Scientist: The target is an arginine--tRNA ligase from Eubacteriales, possibly just one domain of it: MKTPGKVKLFLLTEKEETDLIGMLAAFPEEIRTAALTYDPSRITRYAIDLASCFHKFYNAHRVNCEDHALRDARVVLCNCVRIVIQNALTVLSVTAPERM

The starting binder is an antibody Fv, numbered sequentially along each chain: VH: EVQLVESGGGLVQPGGSLRLSCAASGFSVSDYPIHWVRQAPGKGLEWVASIDPDIGFTSYADSVKGRFTISADTSKNTAYLQMNSLRAEDTAVYYCARLPRNLKDDDDDDIKSYWGQGTLVTVSS VL: DIQMTQSPSSLSASVGDRVTITCRASQSIDRYLAWYQQKPGKAPKLLIYSASRLASGVPSRFSGSRSGTDFTLTISSLQPEDFATYYCQQLFMGPYTFGQGTKVEIK

In silico complex, binder last:
């Protein structure tokens, strides 16, 4: 079992990795902006862009690579993407109007 | 040597269920995504599902979502396709495969494809 | 989902002919396209990966190219063993869809 605090995230230096980290870091501000402007379409666009960014990483780099420290960092990165996409979808479902 | 062997095909009535197995040798299913691809008699190839067990990623064709479940048991080095609510249009030869990836890290094992010989599933009254 | 439109669905050709088969993706898939050959009763065989890279053991008469979302498989001089059905497949993101196939028949 991997302890998140022991994973060497500084090993994530490839372009596709740093792009994905940057996209993940932008999520709290996207939520804030969408809420302030009552514009859930920003969250939809963000989720699509994050998924595309993830696929660019996934197609370029092996997650289950021989370097176990790098592999552990890449697994954390993948899990973070999954969590943020799930949270974005949850926000969209909460903000959807009830219909009769 | 890398081998994939499908099993579990057979005749089943519409609405029935069947579980296909894909036994891998020469590599660990935890290291490479496994795909299921089917081919109806006289028809083209249709991608069905894939699993990357290391990160828990699964993907499904729209035609099978909600009815089929892909899984892997790394201790048996085997992938599975659980097929529920079968329909006549699911009749096909089912292949399991390891498909190519062209990674920046370059690995000769990622640029080859390996296929089983297929297992026939017939859905008929 | 990414749709792969393959054409033609069939063609007739003679030994020695130059054969061209195309696939068009409904959206960008970058270079993540593979070409396969399939003979009756057999599993598919990889010919081209990453749009233009020749798989190991595949004769050099096979080549692949990309222009945007348009992809082409070319057989420069058709041989008797090349009469088969050919498929493209996008490998960018799931669902990892195939084209409809092109049957190459002897004239």
């Amino acid at each position: 079992m991997k302890t998140p605090g022991k994973v060497k995230l500084f090993l994530l230096t490839e372009k596709e990795e740093t792009d994905l980290i940057g996209m993940l870091a932008a999520f709290p501000e996207e939520i804030r902006t969408a809420a302030l402007t009552y514009d859930p379409s920003r969250i939809t666009r963000y989720a699509i862009d994050l998924a595309s960014c993830f696929h660019k990483f996934y197609n370029a780099h092996r997650v289950n690579c021989e370097d176990h420290a790098l592999r552990d960092a890449r697994v954390v990165l993948c899990n973070c993407v999954r969590i943020v996409i799930q949270n974005a979808l949850t926000v969209l479902s909460v903000t959807a109007p009830e219909r009769m | 040597e890398v081998q994939l062997v499908e099993s579990g095909g057979g005749l089943v009535q519409p609405g029935g269920s069947l579980r296909l197995s894909c036994a891998a040798s020469g590599f660990s299913v935890s290291d490479y995504p496994i795909h299921w691809v089917r081919q109806a008699p006289g028809k083209g190839l249709e991608w069905v599902a894939s699993i990357d067990p290391d990160i828990g990623f699964t993907s499904y064709a729209d035609s099978v979502k909600g009815r089929f479940t892909i899984s892997a048991d790394t201790s048996k080095n085997t992938a599975y396709l659980q097929m529920n609510s079968l329909r006549a249009e699911d009749t096909a030869v089912y292949y399991c495969a390891r498909l190519p990836r062209n990674l920046k890290d370059d690995d000769d094992d990622d640029i080859k494809s390996y296929w089983g010989q297929g297992t026939l599933v017939t859905v008929s009254s | 989902d990414i749709q792969m439109t393959q054409s033609p669905s069939s063609l007739s050709a003679s030994v020695g002919d130059r054969v061209t088969i195309t696939c068009r993706a409904s959206q960008s898939i970058d270079r993540y396209l593979a070409w396969y050959q399939q003979k009756p009763g057999k599993a598919p065989k990889l010919l081209i990966y990453s749009a233009s890279r020749l798989a190991s053991g595949v004769p050099s008469r096979f080549s692949g190219s990309r222009s945007g979302t348009d992809f082409t498989l070319t057989i420069s001089s058709l041989q008797p063993e090349d009469f088969a059905t050919y498929y493209c497949q996008q490998l960018f993101m799931g669902p990892y869809t195939f084209g409809q196939g092109t049957k190459v028949e002897i004239k």

Where does it sit?

Colleague: On a helical stretch of the target from A51 to A60 and the following loop through N64, with E16 and C78 nearby. I'll mark binder residues heavy or light; the rest are the target's. All structures and outcomes here come from computation, not experiment.

Scientist: The first variant is heavy K104->E/light F92->L. What do the original residues do?

Colleague: Heavy K104, in CDR-H3, forms a salt bridge with E16 and lies against A60 and H61. Light F92, in CDR-L3, rests on H55 and hydrogen-bonds to N59 through its backbone. The calculation strongly disfavors the pair, leaving no reliable model of the complex. Glutamate may repel E16, and leucine may cover H55 less well.

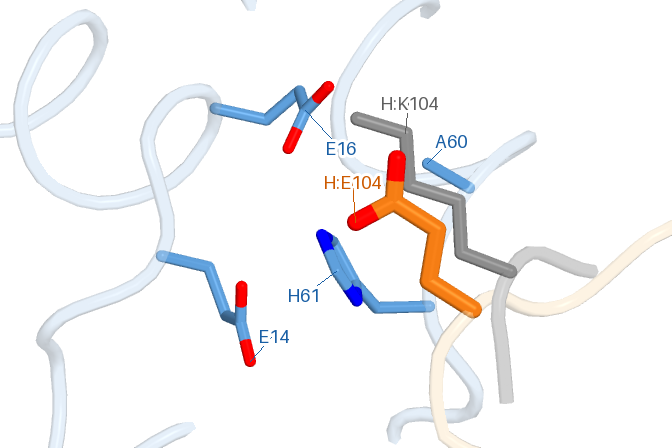
Heavy K104->E near E14, E16, A60 and H61, with the old side chain gray, the new one orange and target residues blue. These views use one predicted model apiece and draw its polar contacts as dashes; the text goes by what most predictions agree on, which may be fewer bonds.

Scientist: What about heavy I34->V/D110->Y?

Colleague: Heavy I34, in CDR-H1, has no consistent target contact, while heavy D110, in CDR-H3, pairs with R62. This variant is expected to enhance affinity and becomes the baseline. The valine stays off the target and the tyrosine lies against R62. Aromatic rings suit arginine's flat end, although either change could be responsible.

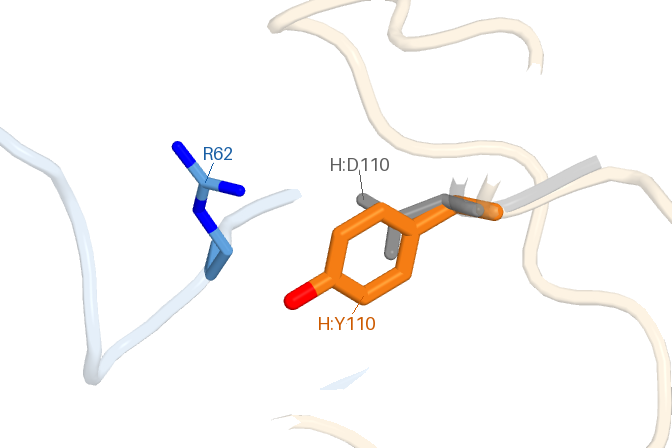
Heavy D110->Y beside R62.

Scientist: And heavy P33->A/R101->Y?

Colleague: Heavy P33, in CDR-H1, only grazes Y58. Heavy R101, in CDR-H3, presses against Y58 and hydrogen-bonds to its backbone. Predicted affinity falls sharply, and the binder's placement becomes uncertain. A rigid tyrosine may be unable to reproduce arginine's reach to that backbone.

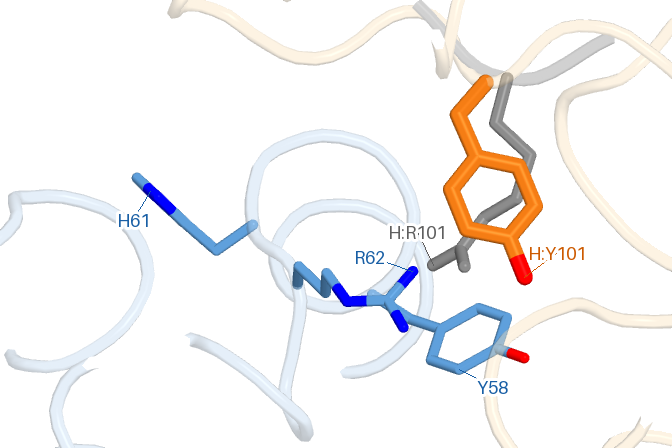
Heavy R101->Y with Y58, H61 and R62.

Scientist: In CDR-H2, how does heavy I55->R/G56->L fare?

Colleague: Heavy I55 nestles against Y58 and V63, with a backbone hydrogen bond to R82; heavy G56 has no regular partner. The pair is disfavored by the calculation. The arginine finds no lasting contact, and the leucine just brushes N79 and R82. A charged side chain probably suits this nonpolar patch poorly.

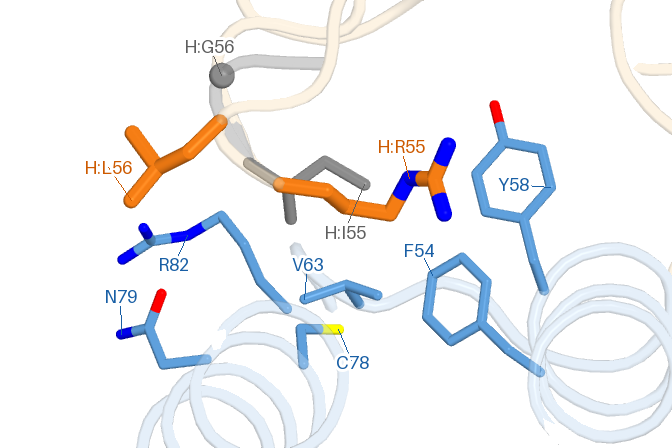
Heavy I55->R/G56->L among F54, Y58, V63, C78, N79 and R82.

Scientist: Take heavy D105->F/light L91->E.

Colleague: Heavy D105, in CDR-H3, makes a salt bridge with R74, and light L91, in CDR-L3, skims N59. These changes are expected to reduce affinity. The phenylalanine settles on H61, which heavy K104 no longer packs against, and the glutamate still only skims N59. The new packing may not repay the lost salt bridge.

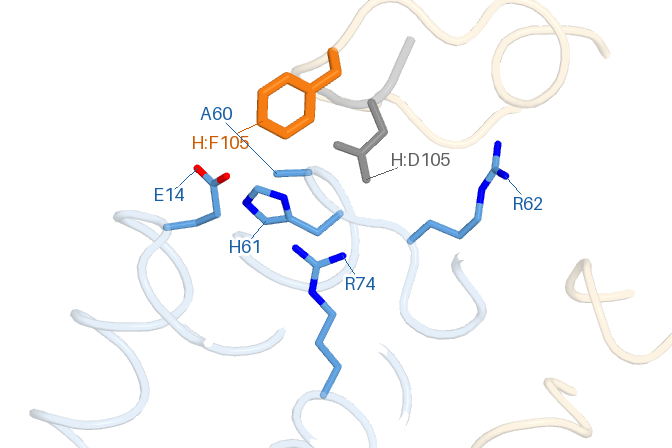
Heavy D105->F with E14, A60, H61, R62 and R74.

Scientist: Is there room for heavy P33->W/I55->W?

Colleague: The proline is at the edge of Y58, and the isoleucine contacts Y58 and V63. The calculation rates this about level, so the baseline stays. Heavy W33 covers Y58 and heavy W55 reaches V63, V75 and C78, but heavy R101 stops packing on Y58. The patch seems to accept bulk, with gains and losses cancelling.

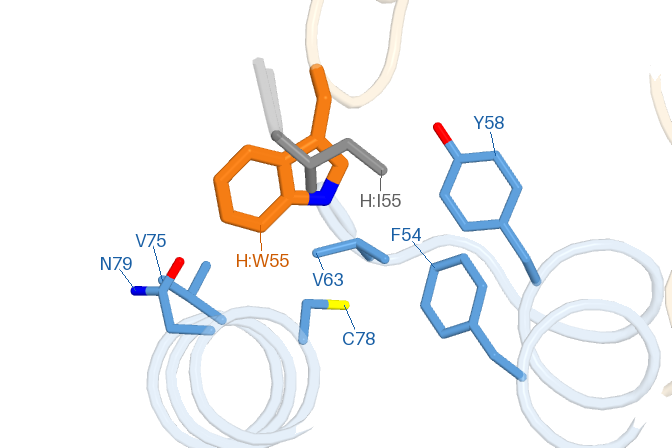
Heavy I55->W with F54, Y58, V63, V75, C78 and N79.

Scientist: What happens with heavy R101->Y/light F92->H?

Colleague: Heavy R101 holds Y58, and in this baseline light F92 spreads over S52, H55 and K56. The variant is heavily disfavored by the calculation, with no trustworthy binding arrangement. Both variants carrying heavy Y101 behave this way, which casts suspicion on it, though histidine's smaller, polar ring may also fit the helix poorly.

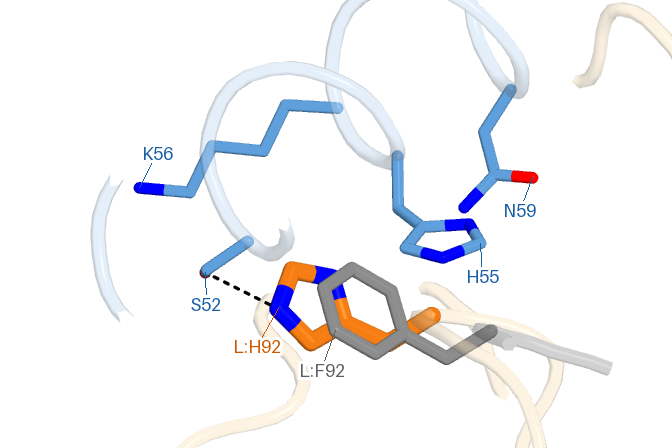
Light F92->H by S52, H55, K56 and N59.

Scientist: And heavy L103->S/light F92->L?

Colleague: Heavy L103, in CDR-H3, lies along A60, H61 and R62, while light F92 covers the helix around H55. A large loss of affinity is expected, and the model cannot settle on a placement. Both changes remove nonpolar surface, so either could matter.

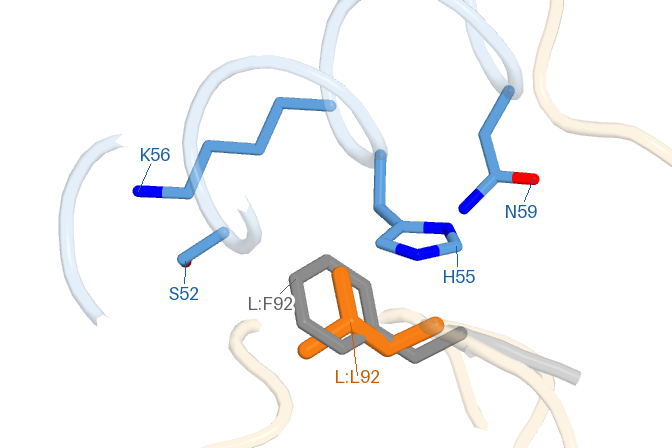
Light F92->L near S52, H55, K56 and N59.

Scientist: What of light R31->K/G94->P?

Colleague: Neither light R31, in CDR-L1, nor light G94, in CDR-L3, holds a steady contact. The calculation favors this variant, and both changes join the baseline. The lysine remains unengaged, but the proline meets H55 and light M93 now reaches A51, although light F92 loses a backbone hydrogen bond to H55. Proline plausibly adds packing while stiffening the loop.

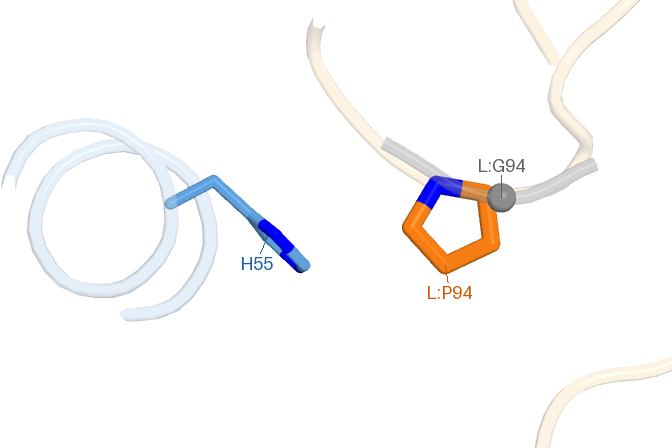
Light G94->P beside H55.

Scientist: How about heavy D54->E/F57->M?

Colleague: In CDR-H2, heavy D54 touches N64 and pairs with R71, and heavy F57 lies on F54, H55 and Y58. Expected affinity is essentially unchanged, and the baseline stands. The glutamate gives up R71 but gains V63 and a hydrogen bond to the N64 backbone; the methionine keeps only Y58. These may offset each other.

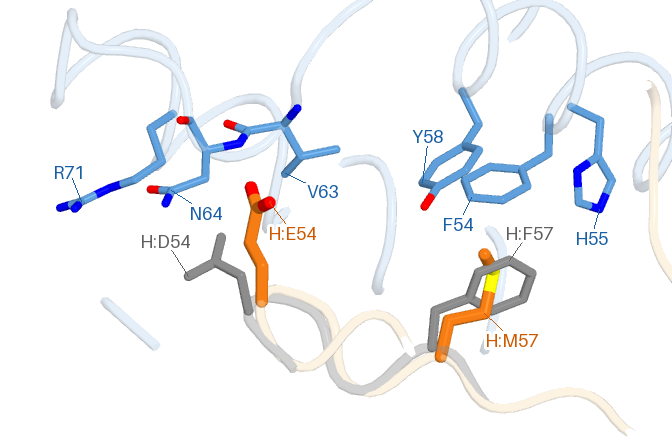
Heavy D54->E/F57->M with F54, H55, Y58, V63, N64 and R71.

Scientist: Suppose we take heavy Y110->D/light L91->S, restoring the aspartate.

Colleague: Heavy Y110 lies against R62 and hydrogen-bonds to it; light L91 hardly meets N59. The calculation sees little difference, so neither change is kept. The aspartate has no stable contact and the serine remains marginal, while the backbone of heavy D31 picks up R62. That may compensate, and it suggests the tyrosine is dispensable here.

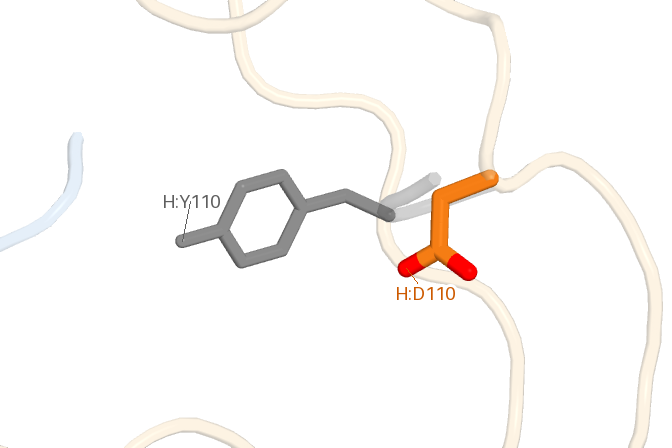
Heavy Y110->D, with the old binder overlaid on the new pose and no target residue near enough to draw.

Scientist: What does heavy K104->D/light Y96->V do?

Colleague: Heavy K104 pairs with E16 and contacts A60 and H61. Light Y96, in CDR-L3, just reaches H55. This is expected to reduce affinity greatly. The aspartate retains the backbone hydrogen bond with A60 but loses H61 and puts negative charge beside E16; the valine leaves the target. Repulsion would fit both acidic replacements of heavy K104, though neither comes alone.

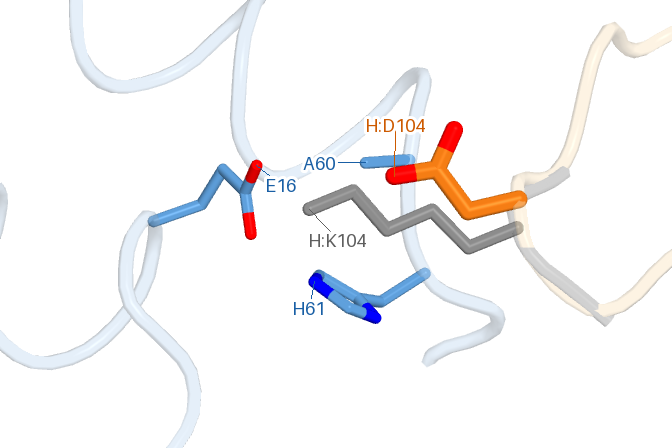
Heavy K104->D with E16, A60 and H61.

Scientist: And heavy N102->D/light P94->S?

Colleague: Heavy N102, in CDR-H3, is on the fringe of N59, and light P94 sits against H55. The calculation disfavors the pair. The aspartate stays peripheral, the serine scarcely reaches H55, and light M93 loses A51. That undoes the packing that arrived with proline, making the serine the likelier cause.

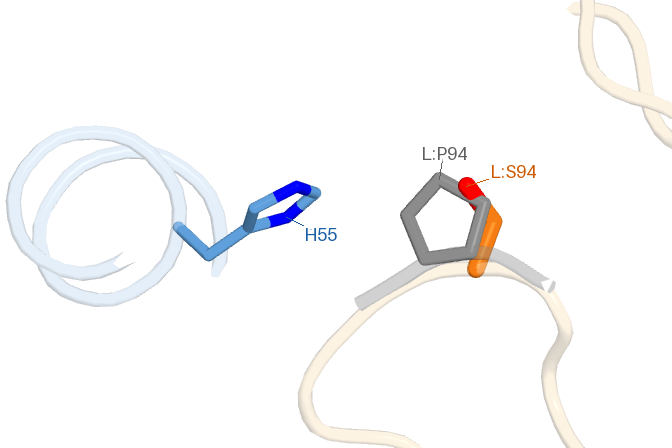
Light P94->S next to H55.

Scientist: Consider heavy F57->L/light F92->P.

Colleague: Heavy F57 covers F54, H55 and Y58, and light F92 covers S52, H55 and K56. Replacing both is expected to reduce affinity severely. The leucine retains only Y58. The proline keeps the backbone bond to N59 but none of the packing, and light Y32 loses N59. Since heavy M57 sheds the same contacts as the leucine in a neutral variant, I suspect the light-chain change more.

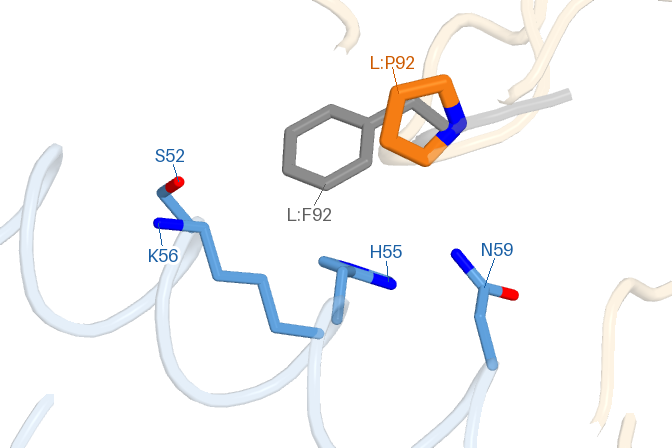
Light F92->P with S52, H55, K56 and N59.

Scientist: How does heavy D52->E/G56->S compare?

Colleague: Heavy D52, in CDR-H2, hydrogen-bonds to Y58, while heavy G56 makes no sustained contact. This variant is disfavored by the calculation. The glutamate leans on Y58 without that bond, and the serine grazes R82. The longer acid may overshoot, or the loop may need glycine's flexibility, since both variants replacing it lose ground.

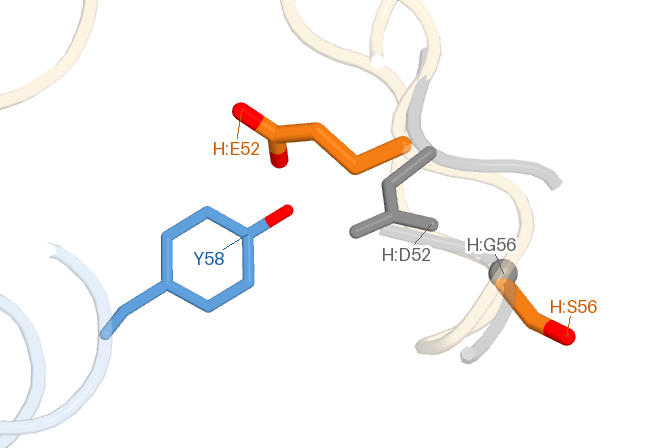
Heavy D52->E/G56->S near Y58.

Scientist: What about heavy D54->S/N102->D?

Colleague: Heavy D54 contacts N64 and forms a salt bridge with R71; heavy N102 lightly touches N59. The pair is expected to enhance affinity and becomes the baseline. The serine keeps N64 without the salt bridge, and the aspartate remains marginal, so the contacts don't explain the gain.

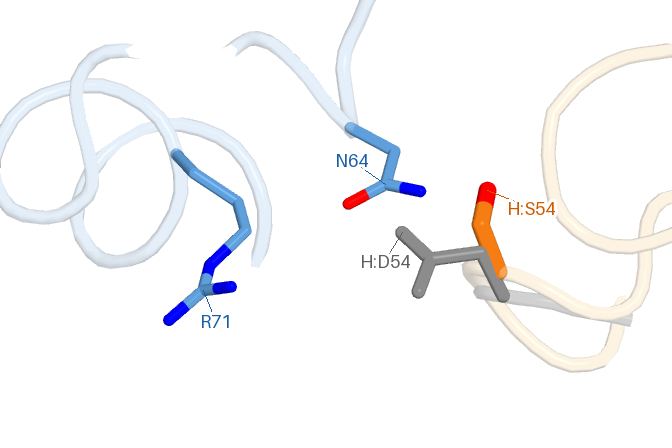
Heavy D54->S with N64 and R71.

Scientist: Which design comes out best overall?

Colleague: That one, which the calculation favors far above the start, with a confidently modelled interface. It carries heavy I34->V/D54->S/N102->D/D110->Y and light R31->K/G94->P: VH: EVQLVESGGGLVQPGGSLRLSCAASGFSVSDYPVHWVRQAPGKGLEWVASIDPSIGFTSYADSVKGRFTISADTSKNTAYLQMNSLRAEDTAVYYCARLPRDLKDDDDDYIKSYWGQGTLVTVSS VL: DIQMTQSPSSLSASVGDRVTITCRASQSIDKYLAWYQQKPGKAPKLLIYSASRLASGVPSRFSGSRSGTDFTLTISSLQPEDFATYYCQQLFMPPYTFGQGTKVEIK

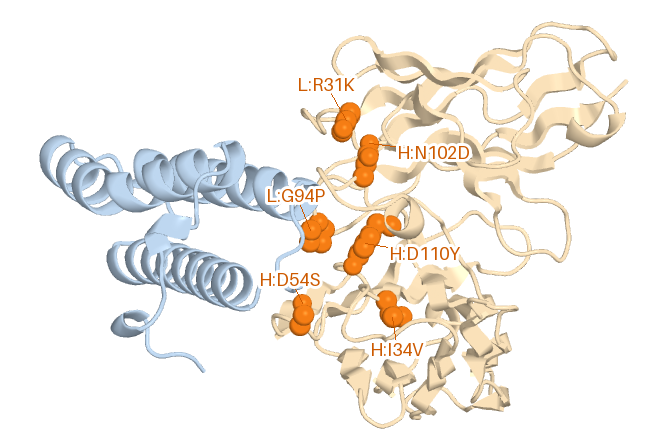
The whole final complex, with the target pale blue, the binder pale orange and side chains that differ from the start as orange spheres.

Scientist: So what does this target want from a binder?

Colleague: With changes always paired, individual roles are inferences. The predictions favor covering the helix around H55 with a nonpolar aromatic ring at light 92, supported by light M93 and P94. Around Y58 they favor the short acid heavy D52, the long donor heavy R101 and a hydrophobic side chain at heavy 55, followed by glycine. Along A60 to R62 they favor nonpolar heavy L103, with positive heavy K104 facing E16. Heavy 54 accepts a small polar residue, and heavy 57 and 110 seem more forgiving.

They argue against acids at heavy 104, arginine at heavy 55, tyrosine at heavy 101, and shrinking heavy L103 or light F92. Whether any of these designs really binds remains unknown.